The starting design is a 64-residue minibinder of three helices, modelled against an SRPBCC family protein from Actinomycetes. Its second helix runs through the middle of the interface, flanked by the other two. All structures and changes in binding described here are computed, not measured.

Target sequence: MSEQDYTTTIRVPATPSDVSAAVADVRGWWGTDVQGATSRVGDVFDYDVDGIHHSRIRVEEAVPGERVVWRVLENHLAFVQDQSEWVDTTIRFDLAPVDGGTELTFTHVGLVPSYECYDVCFDAWGFYIRTSLDELIRTGVGRPHRSGENGPREEDVRAMLAQ

Starting design: MSASEAIRLAERLIRERVRRRRRRREDDEEARRLVRRELRKYLKILYIYMIGGRDPAFRFARRQ

Backbone model:
């Protein structure tokens, strides 16, 4: 039995080459605190959300205007028990020219609905690909995670725990 | 507050809740397990909150 890997598709009014360049600008759409180079085959980078999520990723393919492929080397999600769910999975950005622009298909190969992290990752990728990356391409400004932004107030913490 | 501060506050409040429950004769090992379980639930909520906060575009993207 196979489950469907997480996937989503966006269409943007930019050339395939410009789209692949935007994908490589990981700090522009996913996280401002990303450490390491993010654009060439063999580059290794680290994504971090305040210690709650950390991922170490290697760029496996980077073909301008065609595709970008990442391999997840290490991963930590503080809210799940099984820390292996992302490890050795593949993240793909596949580009195709269409009328008026480029169609980008994002696929996280190995991220499937039966995984403990799936519903949260579905929401996160939905935001970062369909909103943040899309806006980076269209306007030059995305919505990457920024340390210290949009943190809860103390009363929100207490309310969340009181349930 | 920062995410780190929120996590520390949440952990403290969870430990206090579990400590009050411990006065009802639960062992130390179960108390630690309960704290970890509750903290994991909180961290999931916090992570989702931080992805886009209450951004309308985030809600729309999720439904797509």
């Amino acid at each position: 039995m196979s489950e469907q890997d997480y996937t989503t598709t966006i269409r943007v009014p930019a050339t395939p080459s410009d789209v692949s360049a935007a994908v490589a600008d990981v700090r522009g759409w996913w996280g401002t605190d990303v450490q390491g180079a993010t654009s060439r085959v063999g580059d290794v980078f680290d994504y971090d959300v305040d210690g709650i999520h950390h991922s170490r990723i290697r760029v496996e393919e980077a073909v301008p205007g065609e595709r970008v492929v990442w391999r997840v080397l290490e991963n930590h999600l503080a809210f799940v028990q099984d820390q292996s769910e992302w490890v050795d999975t593949t993240i793909r950005f596949d580009l195709a020219p269409v009328d008026g622009g480029t169609e980008l298909t994002f696929t996280h190969v190995g991220l499937v609905p039966s995984y403990e992290c799936y519903d949260v990752c579905f929401d996160a990728w939905g935001f970062y690909i369909r909103t943040s990356l899309d806006e980076l391409i269209r306007t030059g400004v995305g919505r990457p995670h920024r340390s210290g932004e949009n943190g809860p107030r103390e009363e929100d913490v207490r309310a969340m725990l009181a349930q | 507050m920062s995410a780190s501060e929120a996590i520390r506050l949440a952990e403290r409040l969870i430990r206090e809740r579990v400590r009050r429950r411990r006065r009802r004769r639960e062992d130390d090992e179960e108390a630690r397990r309960l704290v970890r379980r509750e903290l994991r639930k909180y961290l999931k909520i916090l992570y989702i909150y931080m992805i886009g906060g209450r951004d309308p575009a985030f809600r729309f993207a999720r439904r797509q």

The binder's second helix meets target Ile52, Phe79, Val120, Phe127, Pro152 and Met160, among others. Its first helix lies along the target's Pro152 to Leu161 stretch, and its third reaches target Asp123, Phe127 and Arg143. Each candidate is made by mutating the best binder so far, called the parent.

The first candidate carries p.Arg40Gln, at a second-helix arginine that rests against target Phe79 and Gln81. Compared with the parent, it gives equivalent predicted binding. Glutamine keeps only the Phe79 contact, which suggests that neither the positive charge nor the reach to Gln81 counts for much. The parent is retained.

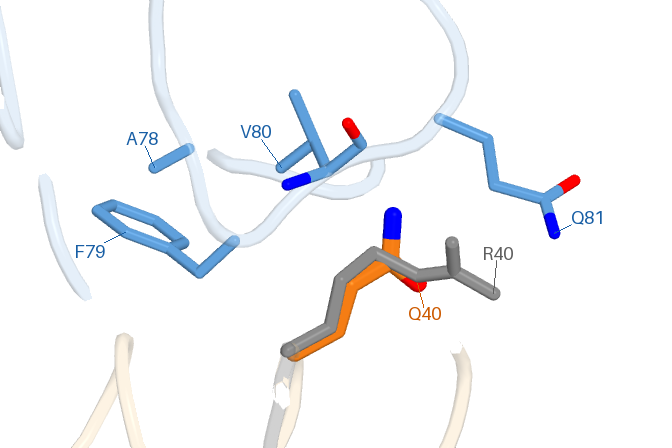
The p.Arg40Gln site, with the old side chain in gray, the new one in orange, and target Ala78, Phe79, Val80 and Gln81 in blue. Throughout, dashed lines are the polar contacts of just the one model drawn; a bond that most other predictions lack is treated as absent in the text.

Further along that helix, p.Ile48Leu replaces an isoleucine touching target Val120. The variant outperforms the parent in predicted binding and becomes the new parent. Leucine reaches target Asp123 as well as Val120, while binder Arg40 gains target Val80 and binder Leu43 gains target Phe79. The side chains are isomers, so shape is the likely cause: leucine branches farther from the backbone and generally suits a helix better.

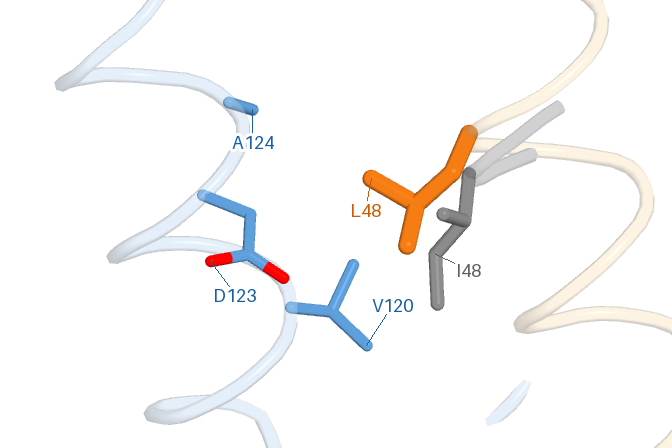
The p.Ile48Leu site with target Val120, Asp123 and Ala124.

The mutation p.Ile51Thr alters a second-helix residue lying against target Phe127 and Tyr128. With it, predicted binding weakens, and isoleucine stays. Threonine touches target Val49 and Tyr128, with a backbone hydrogen bond to the latter, but both it and binder Phe58 lose target Phe127. The salt bridge from binder Arg54 to target Asp156 also goes. In this parent, the smaller, more polar residue may leave Phe127 too poorly covered.

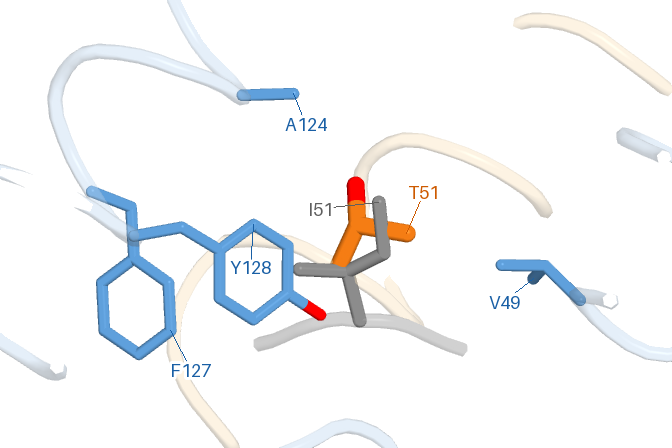
The p.Ile51Thr site with target Val49, Ala124, Phe127 and Tyr128.

In the third helix, p.Ala57Val enlarges an alanine that only grazes target Thr131 and Arg143. When binding is computed, the result is parity with the parent, which is kept. Although binder Leu48 picks up target Ala124, the valine finds no lasting partner, so its extra bulk seems to go unused.

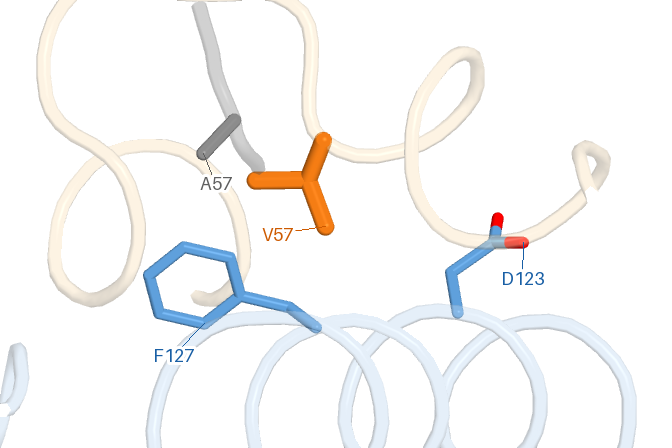
The p.Ala57Val site with target Asp123 and Phe127, the old binder superposed on the new pose.

The candidate p.Arg40Lys changes the arginine that now spans target Phe79, Val80 and Gln81. The complex is predicted to form as readily as before, and the mutation is set aside. Lysine keeps Phe79 and forms a salt bridge with target Glu116, while the bridge from binder Arg54 to target Asp156 is lost. These gains and losses may roughly cancel.

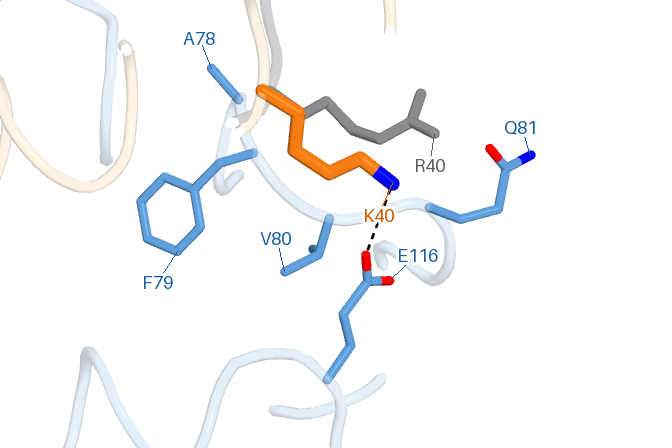
The p.Arg40Lys site with target Phe79, Val80, Gln81 and Glu116.

Two second-helix mutations come together in p.Tyr42Phe and p.Gly52Ala. The tyrosine sits among target Val157, Met160 and Leu161, and the glycine has no regular partner. The predicted consequence for complex formation is a gain, and both are carried forward. Phe42 keeps the same nonpolar neighbors without a hydroxyl to accommodate, while Ala52 brings a methyl group to target Phe127 and may steady the helix. Either or both could be responsible, since neither is tried alone.

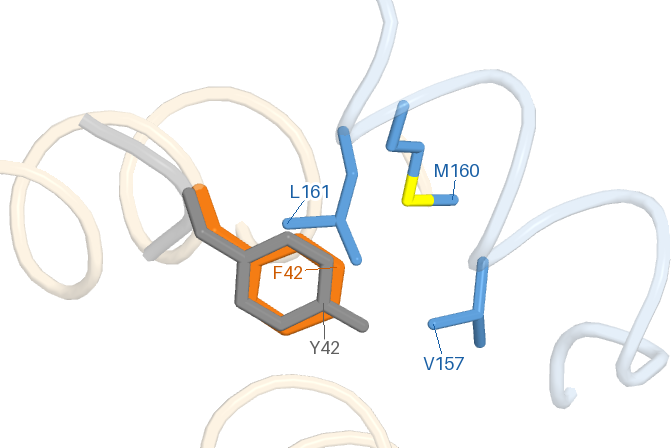
The p.Tyr42Phe site with target Val157, Met160 and Leu161.

The next candidate pairs p.Arg40Tyr, beside target Phe79, Val80 and Gln81, with p.Phe58Arg, at a third-helix ring touching target Phe127. Together they produce predicted binding equivalent to the parent's, and neither is kept. Tyr40 preserves its contacts and hydrogen-bonds to the backbone of target Val80. Arg58 gives up Phe127 and lies near the similarly charged target Arg143. A benefit at one site could be masking a cost at the other.

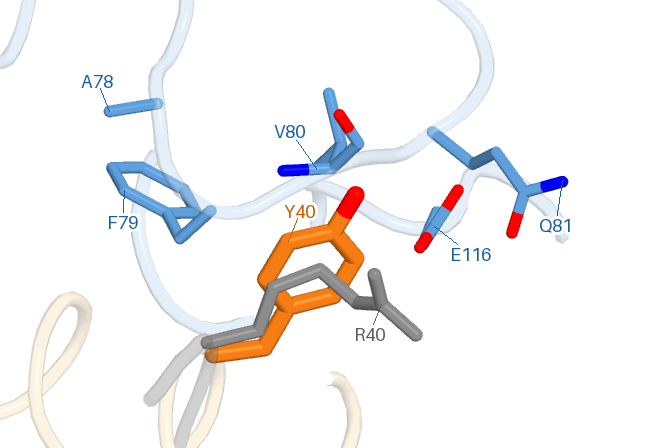
The p.Arg40Tyr site with target Phe79, Val80, Gln81 and Glu116.

The mutation p.Leu46Ser replaces a second-helix leucine nestled among target Ile52, Pro152 and Met160. In predicted binding the variant underperforms the parent by a wide margin, and it is dropped. Serine loses Pro152 and merely brushes the other two. Binder Leu43 and Met50 gain contact with target Ile52, but apparently cannot make up for the gap that a small polar residue leaves in this hydrophobic cluster.

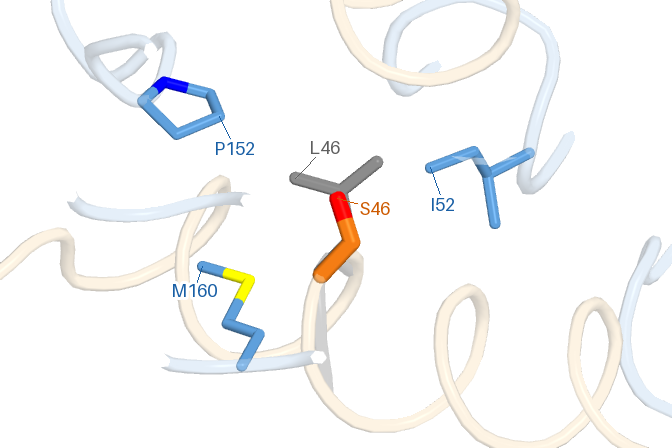
The p.Leu46Ser site with target Ile52, Pro152 and Met160.

In p.Phe58Met, the third-helix ring against target Phe127 becomes a flexible nonpolar chain. With this change, predicted binding improves, and the candidate becomes the parent. Met58 lies on a different patch, formed by target Ala159, Met160 and Gln163, which suggests that the third helix has shifted. Binder Lys44 also gains a salt bridge with target Asp119 and a hydrogen bond to the backbone of target Glu116. The benefit may come from this whole rearrangement.

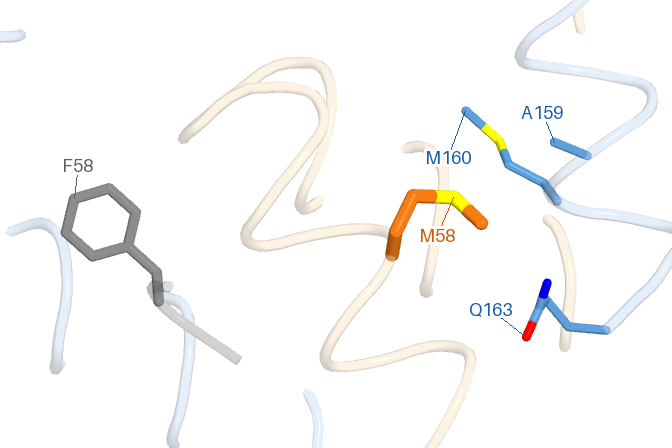
The p.Phe58Met site with target Ala159, Met160 and Gln163, the old binder superposed on the new pose.

The mutation p.Ile51Thr recurs in this parent, where the isoleucine touches target Val49, Phe127 and Tyr128. Computed binding is on a par with the parent's, and isoleucine is retained. Threonine again loses Phe127, so that loss alone cannot explain the earlier setback. Binder Ala52, acquired since then, may cover the target's ring well enough to make the isoleucine less important.

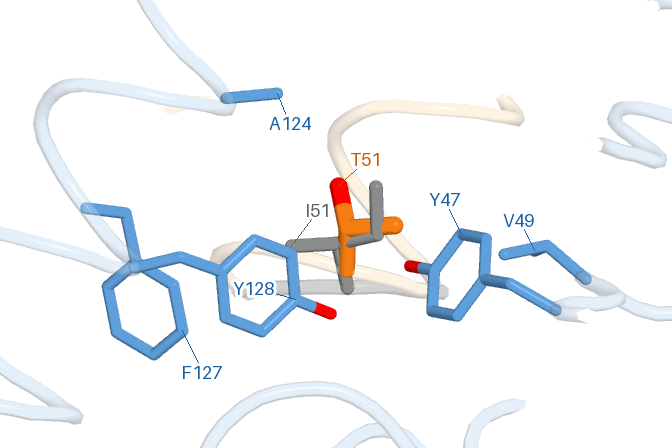
The p.Ile51Thr site with target Val49, Ala124, Phe127 and Tyr128.

At the binder's amino terminus, p.Met1Leu changes a residue that touches target Pro152 and Glu154 and shares a backbone hydrogen bond with the proline. The complex is expected to form just as readily, so the parent stands. Leucine keeps Glu154 and the hydrogen bond, as befits an interaction made by the main chain.

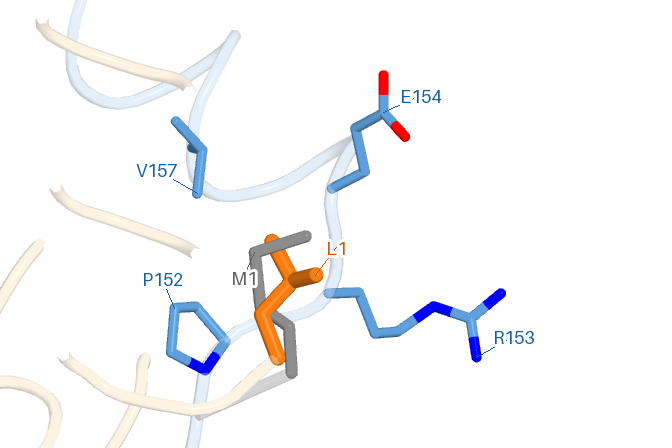
The p.Met1Leu site with target Pro152, Arg153, Glu154 and Val157.

The candidate p.Met50Leu alters a second-helix methionine that lies against target Asn150 and Gly151 and makes a backbone hydrogen bond to target His145. It makes no appreciable difference to predicted complex formation and is not adopted. Leucine keeps the hydrogen bond but turns to target Val49 and Asp50, apparently trading one contact surface for another of similar worth.

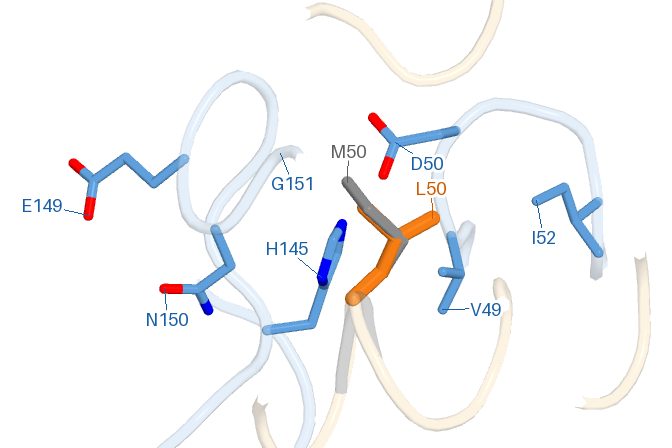
The p.Met50Leu site with target Val49, Asp50, His145, Asn150 and Gly151.

Also in the second helix, p.Val35Ile is combined with p.Tyr49Trp. The valine makes no persistent contact, whereas the tyrosine meets target Pro152, Asp156 and Met160 and hydrogen-bonds to the aspartate. The pair gives modelled binding equivalent to that of the parent, which remains. Ile35 stays clear of the target. Trp49 keeps the same neighbors but bonds to the backbone of target Asn150 instead, so either aromatic side chain seems to serve.

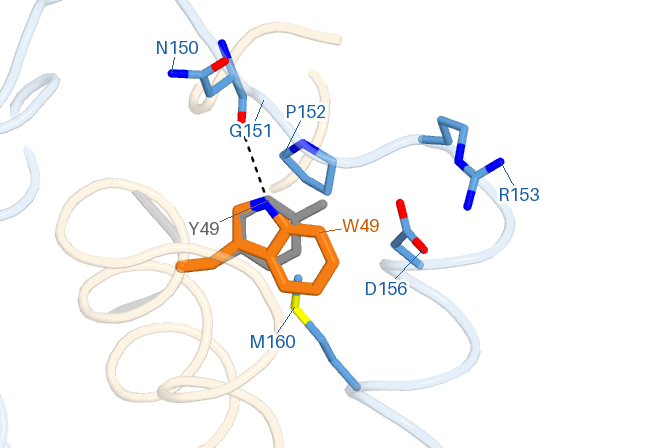
The p.Tyr49Trp site with target Asn150, Pro152, Asp156 and Met160.

The mutation p.Tyr47Phe removes the hydroxyl from a second-helix tyrosine surrounded by target Val49, Ile52, His53, Phe79 and Val120 and hydrogen-bonded to the histidine. The variant's predicted binding parallels the parent's, and tyrosine stays. Phenylalanine loses the hydrogen bond and Val120 but keeps the rest, implying that the ring does most of the work. A hydrogen bond often yields little once the cost of taking its partners out of water is paid.

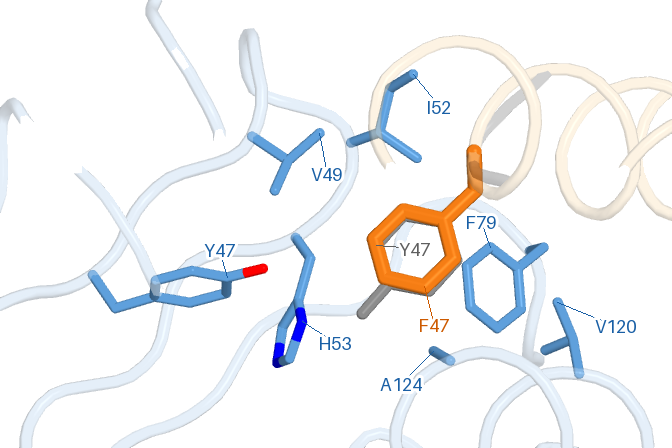
The binder's p.Tyr47Phe site with target Val49, Ile52, His53, Phe79 and Val120.

Another candidate joins p.Ile7Arg, at a first-helix position now without a steady partner, to p.Tyr49Trp, beside target Pro152, Asp156 and Met160. With both, predicted binding holds steady, and the parent is unchanged. Arg7 does not engage the target, and Trp49 again bonds to the backbone of target Asn150, supporting the view that the two rings are interchangeable here.

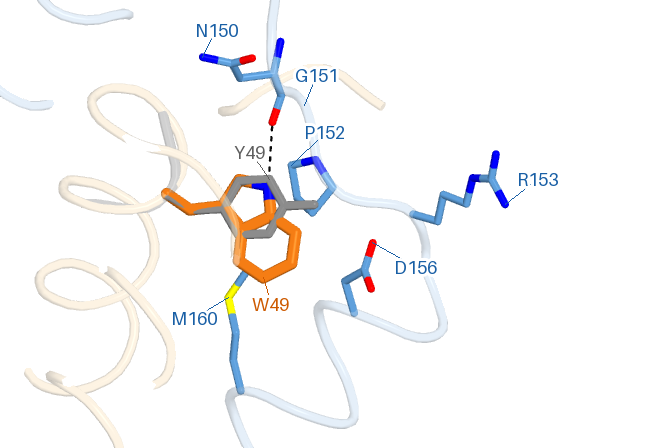
The p.Tyr49Trp site with target Asn150, Gly151, Pro152, Asp156 and Met160.

Next, p.Met50Leu, beside target Asn150 and Gly151, accompanies p.Arg54Pro, at a third-helix arginine salt-bridged to target Asp156. The computed result for binding is parity with the parent, and neither is taken up. Leu50 again moves to target Val49 and Asp50, while Pro54 has no lasting contact. Since the leucine alone is neutral, the salt bridge probably contributes little.

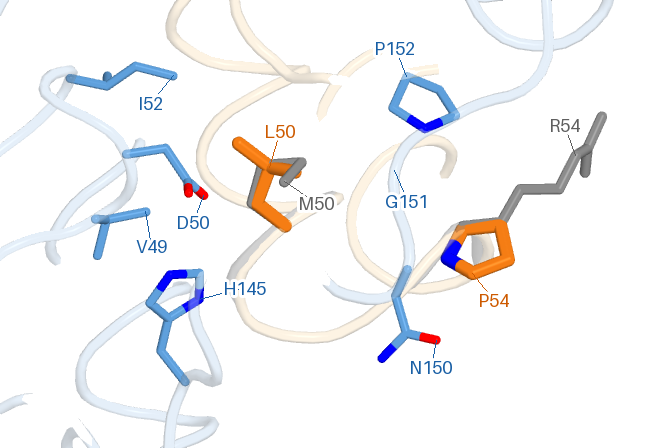
The p.Met50Leu and p.Arg54Pro mutations with target Val49, Asp50, His145, Asn150 and Gly151.

Near the end of the third helix, p.Arg62Tyr replaces an arginine that only skims target Gln163. The complex is predicted to form less readily, and arginine stays. Tyrosine settles against target Ala159 and Met160, but binder Lys44 loses its links to target Glu116 and Asp119, and binder Ala6 leaves target Pro152. The ring may crowd the patch used by binder Met58, gaining local contact at the expense of the wider fit.

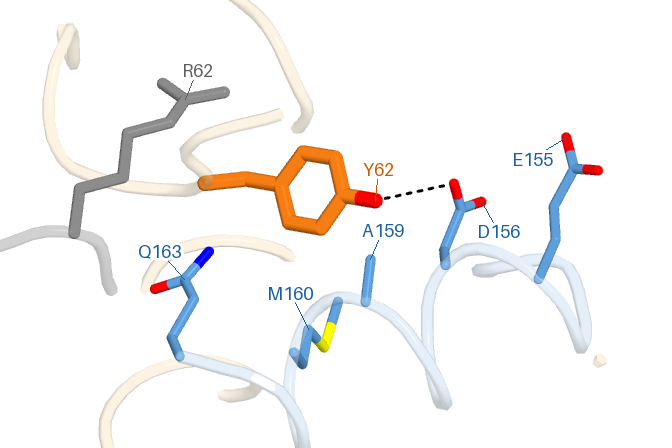
The p.Arg62Tyr site with target Ala159, Met160 and Gln163, the old binder superposed on the new pose.

The best design carries p.Ile48Leu, p.Tyr42Phe, p.Gly52Ala and p.Phe58Met. It is predicted to bind far better than the starting design, and its interface is modelled with confidence.

Final design: MSASEAIRLAERLIRERVRRRRRRREDDEEARRLVRRELRKFLKILYLYMIAGRDPAMRFARRQ

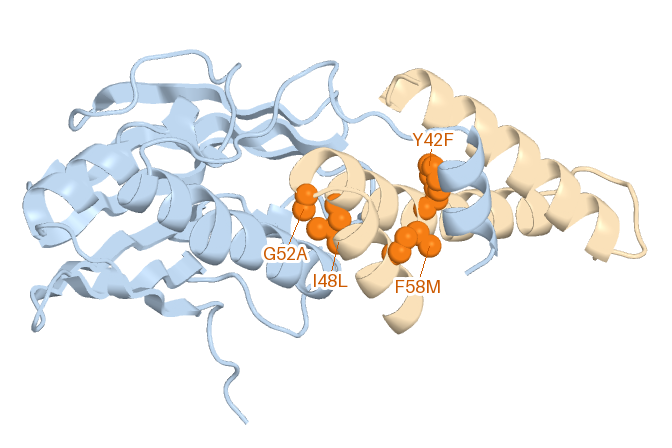
The final complex, with the target in pale blue, the binder in pale orange, and side chains that differ from the start as orange spheres.

The predictions favor a binder whose second helix presents a broad nonpolar surface. Its clearest need is a sizeable hydrophobe at position 46, among target Ile52, Pro152 and Met160. Leucine is preferred to isoleucine at binder position 48, over target Val120. Binder Phe42 and Ala52 are favored as a pair, the first beside target Val157, Met160 and Leu161, the second against target Phe127. Aromatic rings at binder positions 47 and 49 make wide contact, with phenylalanine and tryptophan respectively serving as well as tyrosine. Isoleucine is the safer choice at binder position 51, where tolerance of threonine depends on the parent. In the third helix, methionine is favored at 58, in a pose that also lets binder Lys44 pair with target Asp119.

The predictions are largely indifferent to the mutations tried at binder positions 1, 40, 50 and 57, and several hydrogen bonds and salt bridges come and go with little effect. They argue against a small polar residue at binder position 46 above all, and against tyrosine at 62, where new local contacts come with losses elsewhere in the interface.